User: The target is the flagellar assembly factor FliW from Bacillales.

Target sequence: MKIQSTILGQVEASESEILTFEKGLPGFENENNFILLSIEGNEVYQILQSIHSKEIGFVTANPYLFTSDYTFHLDESTVETLNIESEEDIIALAIVTVKEPFNTSTVNLKAPVIINTTSKKAKQCILENTDYPIRYAIDAQLQKDKG

Starting minibinder: MRVEEDEDGRWAEVEVTDDIEIIVWIEKDDDGELRIWAQVNGLQPVGSSVEDILDWIERAMNSYLEEYEEDNPEIREAKRAALRRIRELLREAQ

This is the structural model for those sequences.
């Protein structure tokens, strides 16, 4: 299938990779179908793209790239909503708040998008029992290495 | 609520709860009209009028507050206070 993205242009993708957000994302409650699109030459960031609205897409990243001991517990309502039957089916994506220049961007480690790779259901979840920041500088490790 | 200025404009950080953060950025364009940018927990709206962005902020906040569930009076007042503070900031910027 062909996907339109303001960020990536026209991209070919498989219908089997469509993710269902039953209540959308916060502020985008009528956007129920997204797909995760790769960015050519970039293994760190991907685009969580609405199937229906080309202008609605979010830069995401694997939160473990920013903190290698990233861990969380999902409450029972989330497990039920996403139809989670095994921890092996769960992945987390962190939403990037894009700024100009890009290196001043932040990633939300507190409220990842949780995806069940088997059911293809997803939602953004706040990790209530953690001290992860809502705004984590994407270059924070680079700053530590320099200083 | 914190209000700060930097070289690109004025912004405010509004905490609704420990887990819900709103950042609002306000400046005037060349015609003297207010421009507002916003994020709620890192999500950003698609560009629109001030009224559309305020509506978006409320919808995003309501979605996050479903995770706190229940008609908790403290949560309801926190939401109202946050929206009131943002509207007040906009009024002061005019």
């Amino acid at each position: 299938m062909k996907i339109q993205s303001t960020i990536l242009g026209q991209v070919e993708a498989s219908e089997s990779e469509i993710l269902t957000f039953e209540k959308g994302l916060p502020g985008f409650e009528n956007e129920n179908n997204f797909i995760l699109l790769s960015i050519e030459g970039n293994e760190v960031y991907q685009i969580l793209q609405s199937i229906h609205s080309k202008e609605i897409g979010f830069v995401t990243a694997n939160p473990y790239l920013f903190t290698s001991d990233y861990t969380f517990h999902l409450d029972e309502s989330t497990v039920e909503t996403l139809n989670i039957e095994s921890e092996e089916d769960i992945i987390a994506l962190a939403i990037v708040t894009v700024k100009e220049p890009f290196n001043t961007s932040t990633v939300n480690l507190k409220a990842p998008v949780i995806i069940n790779t088997t059911s293809k259901k997803a939602k953004q979840c706040i990790l209530e029992n953690t001290d992860y920041p809502i705004r984590y500088a994407i270059d924070a490790q680079l700053q530590k290495d320099k200083g | 609520m914190r209000v700060e200025e930097d070289e690109d404009g004025r912004w405010a950080e509004v905490e609704v709860t420990d887990d819900i953060e709103i950042i609002v950025w306000i400046e005037k364009d060349d015609d003297g009209e207010l421009r507002i940018w916003a994020q709620v927990n890192g999500l950003q709206p698609v560009g629109s009028s001030v009224e559309d962005i305020l509506d978006w902020i409320e919808r995003a906040m309501n979605s996050y507050l479903e995770e706190y569930e229940e008609d908790n009076p403290e949560i309801r007042e926190a939401k109202r206070a946050a929206l009131r503070r943002i509207r007040e900031l906009l009024r002061e910027a005019q």

All structures and outcomes discussed here are predicted, not measured. In the first round, does the Y64F variant retain less affinity than the starting design?

Model: Yes, it is predicted to retain less. The binder's Tyr64, on its first helix, lies against the target's Pro26, Gln124 and Ile126 and hydrogen-bonds to Gln124. Phenylalanine keeps the packing but lacks the hydroxyl for that bond, which may explain the drop. A backbone bond from binder Gly42 to target Thr97 also disappears.

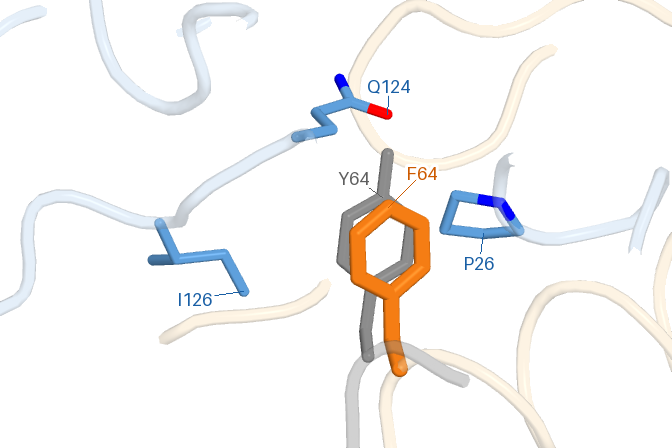
Y64F beside target Pro26, Gln124 and Ile126, with the old side chain gray, the new one orange and target residues blue. Each close-up shows one of several predicted models, with close polar atoms joined by dashes; only those that persist from model to model count as bonds in the text.

User: What's S63D likely to do to binding?

Model: Likely next to nothing, so serine stays. On the same helix, Ser63 touches target Pro26 and hydrogen-bonds to Glu29. Aspartate bonds to the target's Gly27 backbone instead, but brings a negative charge close to Glu29, and the effects may cancel.

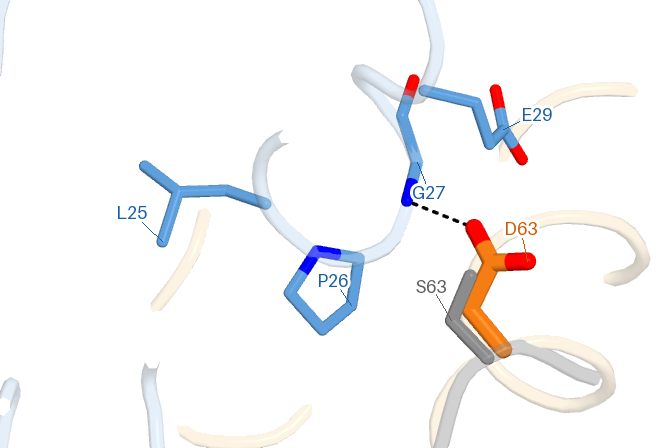
S63D with target Pro26, Gly27 and Glu29.

User: If L43N were made, would binding suffer?

Model: Yes, predicted binding would suffer. Leu43, on the binder's fifth strand, nestles against the target's hydrophobic Pro26, Phe58 and Ile95. Asparagine trades that packing for a hydrogen bond to target Gln124, apparently a poor exchange in such nonpolar surroundings.

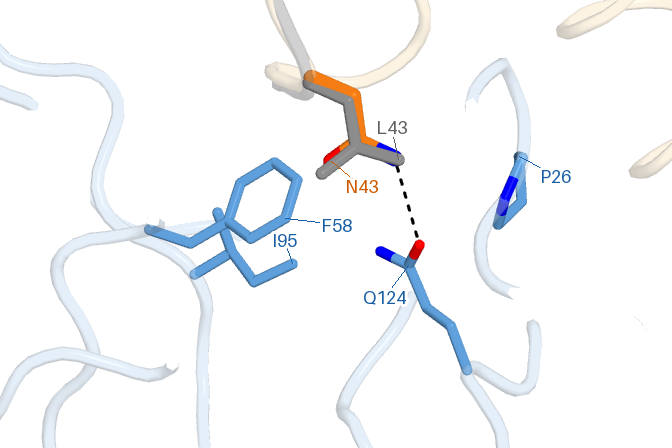
L43N among target Pro26, Phe58, Ile95 and Gln124.

User: Does Y64T retain less affinity than the starting design?

Model: Yes, its computed affinity is lower. Threonine only grazes target Pro26 and Ile126 and loses the bond to Gln124. Together with Y64F, this suggests that the position benefits from a hydroxyl held out at the end of a ring.

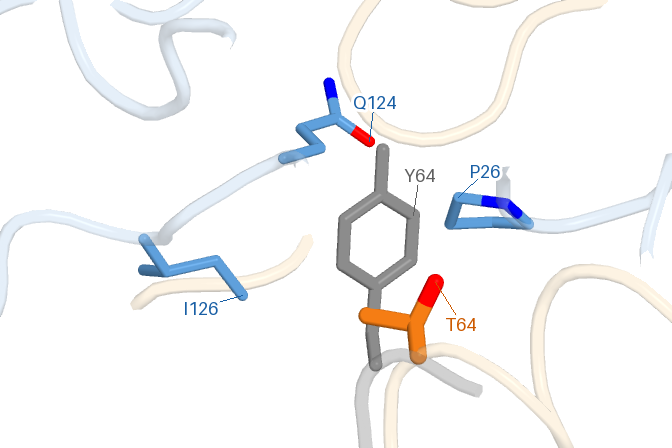
Y64T near target Pro26, Gln124 and Ile126.

User: What's E67M likely to do to binding?

Model: Likely enhance it. The helix residue Glu67 forms a salt bridge with target Lys123, but also sits near the like-charged Asp75. Methionine gives up both and settles against target Pro26, Gln124 and Ile126, while binder Tyr68 also reaches Ile126. Added packing and less repulsion plausibly outweigh the lost bridge. E67M is carried forward in the best design so far.

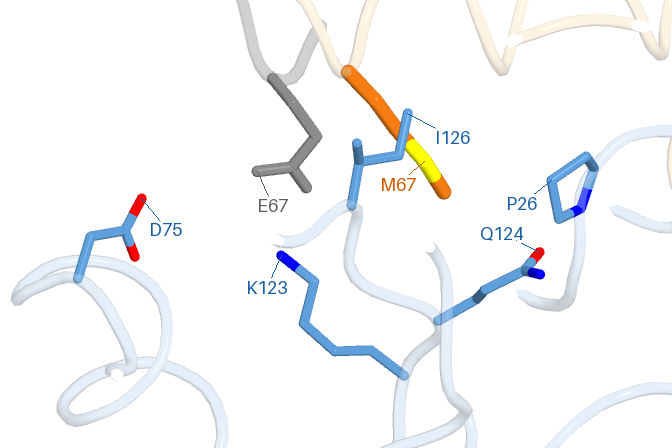
E67M with target Pro26, Asp75, Lys123, Gln124 and Ile126.

User: If E21T were added, would binding suffer?

Model: Yes, it is expected to. Glu21, on the binder's third strand, rests against target Arg135 and forms a salt bridge with it. Threonine still touches the arginine but is neutral, so the missing charge pair is the probable cost.

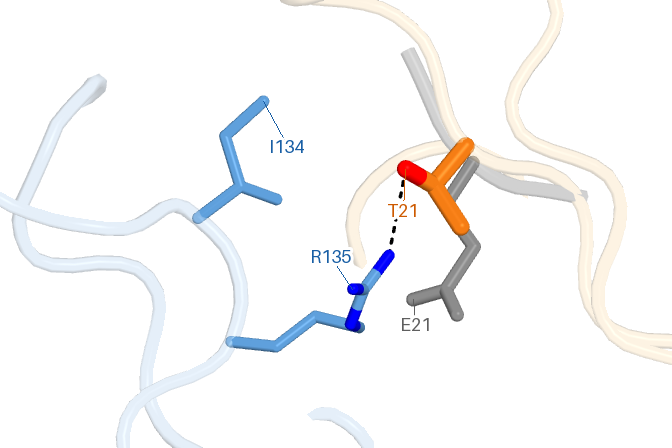
E21T beside target Ile134 and Arg135.

User: Does L43V retain less affinity than the best design so far?

Model: Yes, far less in the prediction. Valine keeps target Phe58 and picks up Phe28, but loses Pro26 and Ile95. Polar contacts shift elsewhere too, and binder Arg59 lets go of the target's Gly27 backbone. Being hydrophobic seems insufficient here without leucine's reach.

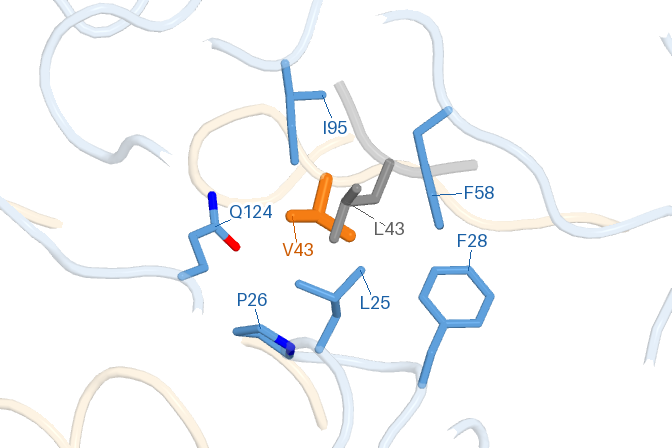
L43V among target Pro26, Phe28, Phe58 and Ile95.

User: What's P45L likely to do to binding?

Model: Likely strengthen it. Pro45, on the binder's fifth strand, only brushes target Phe28, whereas leucine presses against the ring. Binder Asp19 and Tyr68 also gain contact with target Ile134, though binder Val46 and Met67 lose some packing. Covering Phe28 may be the benefit, and leucine generally suits a strand better than proline does. P45L is kept alongside E67M.

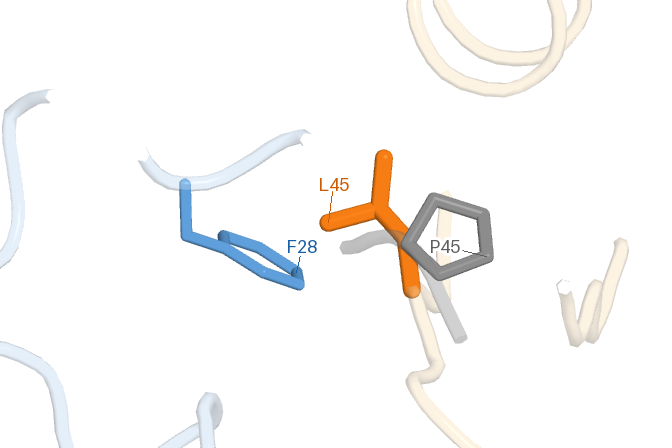
P45L next to target Phe28.

User: If D19Y were made, would binding suffer?

Model: No, modelled binding would hold about steady. Asp19, in a binder loop, leans on target Ile134, and tyrosine does the same without finding another partner for its ring. The change is not kept.

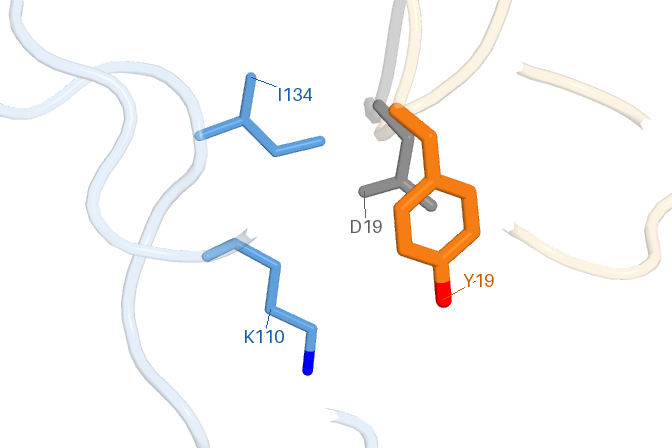
D19Y near target Lys110 and Ile134.

User: Does M67N retain less affinity than the best design so far?

Model: Yes, it is predicted to retain less. Methionine lies along target Gln124 and Ile126, while the shorter, polar asparagine makes no lasting contact with the target. This suggests that methionine contributes packing of its own, beyond removing the original charge.

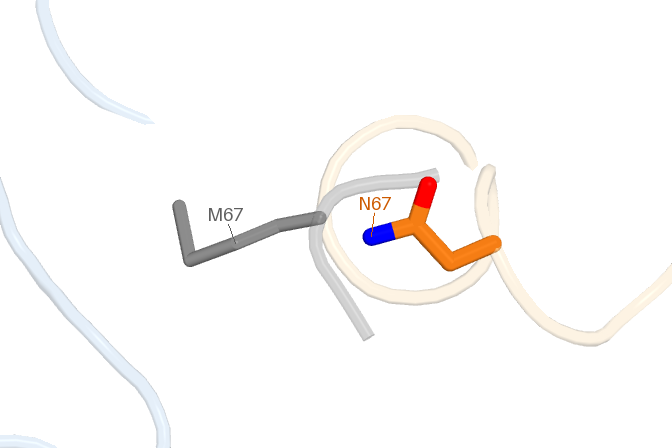
M67N, with the old binder laid onto the new pose and no target residue close enough to draw.

User: What's L43F likely to do to binding?

Model: Likely diminish it. Phenylalanine keeps leucine's contacts with target Pro26, Phe58 and Ile95 and adds Leu25 and Gln124, so the contacts alone don't explain the loss. The larger, rigid ring may simply fit less comfortably.

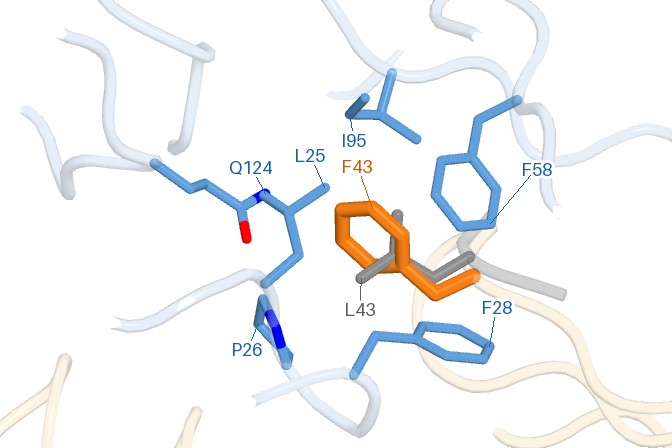
L43F among target Leu25, Pro26, Phe58, Ile95 and Gln124.

User: If R59Y were made, would binding suffer?

Model: Yes, according to the prediction. From the binder's helix, Arg59 hydrogen-bonds to the target's Gly27 backbone and forms a salt bridge with Glu29. Tyrosine touches both and hydrogen-bonds to Glu29, but that apparently cannot replace the positive charge and the backbone bond.

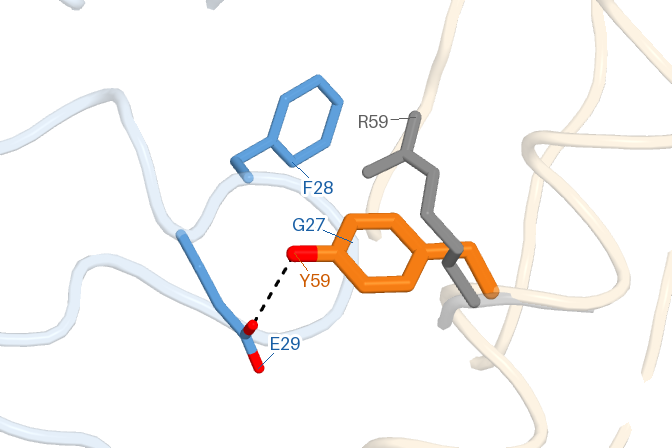
R59Y beside target Gly27, Phe28 and Glu29.

User: Does A60K retain less affinity than the best design so far?

Model: Yes, its predicted affinity is far lower. The binder's Ala60 sits on the helix, just skimming target Pro26 and Gly27. With lysine, the binder cannot be placed reliably on the target, so there are no new contacts to interpret. Perhaps a long, charged side chain has no room so close to the target's loop.

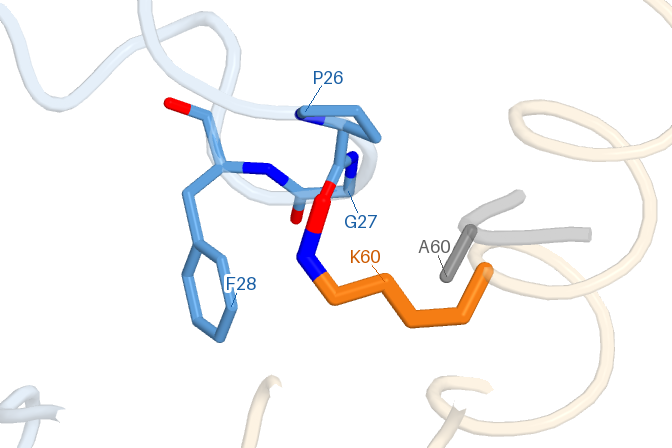
A60K with target Pro26, Gly27 and Phe28.

User: What's Y68F likely to do to binding?

Model: Likely enhance it. At this helix position, both rings rest on target Ile126 and Ile134, so the contacts don't reveal why. One possibility is that dropping the hydroxyl avoids burying a polar group beside these nonpolar side chains. Y68F joins P45L and E67M in the best design so far.

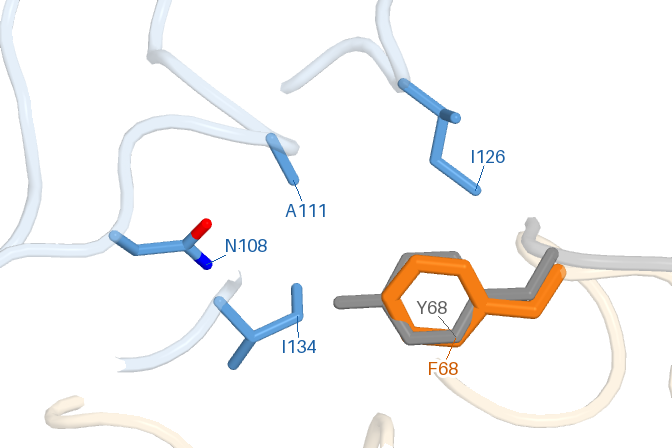
Y68F near target Asn108, Ala111, Ile126 and Ile134.

User: If L43A were made, would binding suffer?

Model: Yes, computed binding would suffer greatly. Alanine reaches only target Phe58, losing Pro26 and Ile95 and probably leaving a gap. Binder Gln44 also slips off Phe58, and binder Arg59 loses its bond to the target's Gly27 backbone.

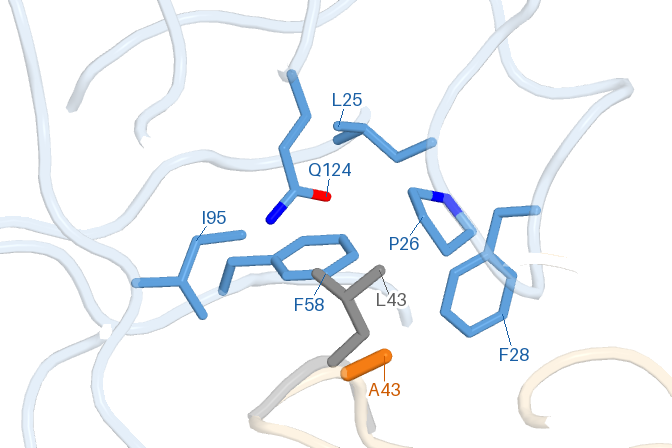
L43A among target Pro26, Phe58 and Ile95.

User: Does S63D, made now on the best design so far, leave it with less affinity?

Model: No, predicted affinity stays about the same. As in the earlier round, serine's hydrogen bond to target Glu29 gives way to one with the Gly27 backbone, and charge repulsion from Glu29 may offset any benefit. The binder keeps Ser63.

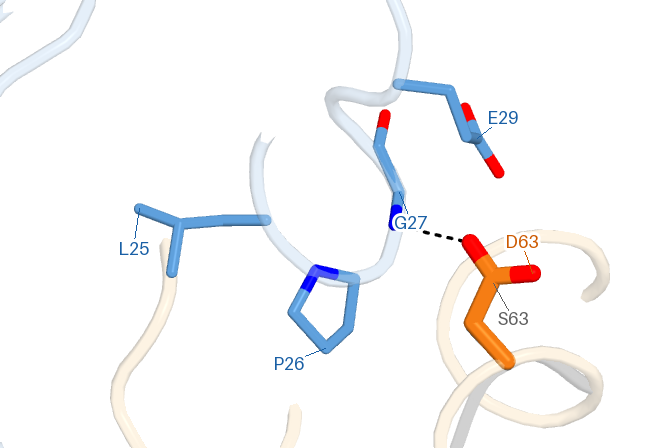
S63D beside target Leu25, Pro26, Gly27 and Glu29.

User: What's W56L likely to do to binding?

Model: Likely diminish it sharply. Trp56, on the binder's helix, covers target Gly27 and Phe28 and hydrogen-bonds to the Gly27 backbone. Leucine's smaller side chain cannot donate that bond and holds no stable contact. Binder Gln44 and Arg59 also lose their bonds to the target's backbone, suggesting that tryptophan helps seat the surrounding interface.

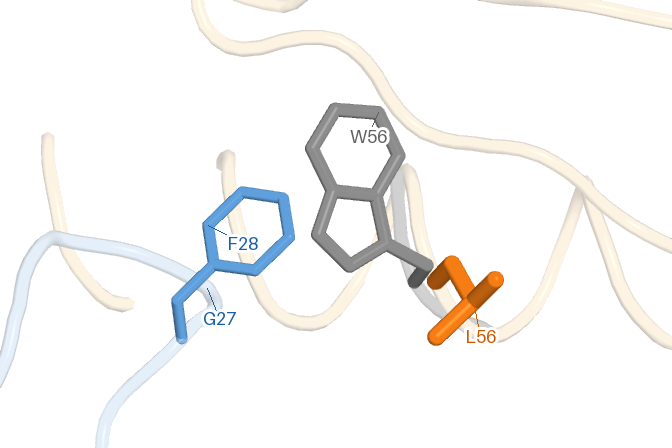
W56L next to target Gly27 and Phe28.

User: If D19H were made, would binding suffer?

Model: No, it is expected to hold roughly steady, and the change is not kept. In this design, binder Asp19 forms a salt bridge with target Lys110 and rests on Ile134. Histidine loses the bridge and only grazes Ile134, so these loop contacts seem to contribute little.

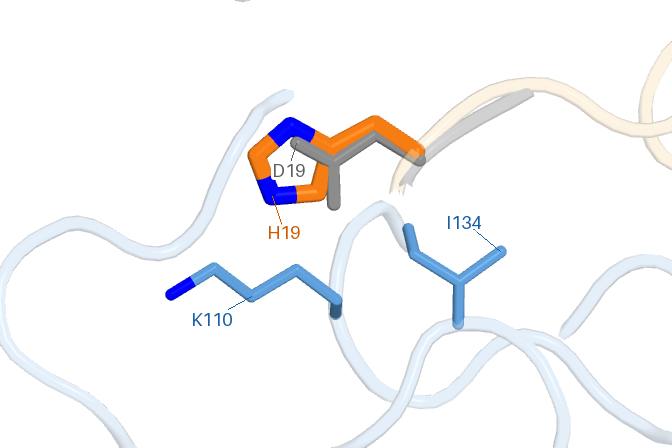
D19H near target Lys110 and Ile134.

User: Which design comes out best overall?

Model: The P45L/E67M/Y68F design, which has a confidently modelled interface and is predicted to bind far better than the start.

Final sequence: MRVEEDEDGRWAEVEVTDDIEIIVWIEKDDDGELRIWAQVNGLQLVGSSVEDILDWIERAMNSYLEMFEEDNPEIREAKRAALRRIRELLREAQ

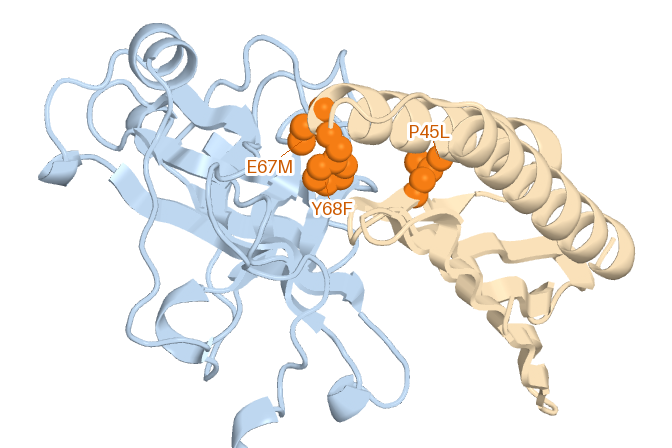
The final complex, with the target pale blue, the binder pale orange and the P45L/E67M/Y68F side chains as orange spheres.

User: What does this target want from a binder?

Model: The predictions favor a close fit around the target's loop from Pro26 to Glu29 and the neighboring Phe58 and Ile95. On the binder, that means leucine at 43, where smaller, larger and polar replacements all fare worse, and tryptophan at 56 for packing and a bond to the target's backbone. Arg59, a small residue at 60 and Tyr64 with its hydroxyl complete that face, while binder Glu21 supplies a negative charge near target Lys99 and Arg135.

The predicted gains come from nonpolar side chains: Leu45 on target Phe28, Met67 on target Gln124 and Ile126, and Phe68 on target Ile126 and Ile134. Binder positions 19 and 63 tolerate the changes tried without benefiting from them. Above all, the predictions argue against shortening Leu43, giving up the ring of Trp56, or putting a long, charged side chain at 60.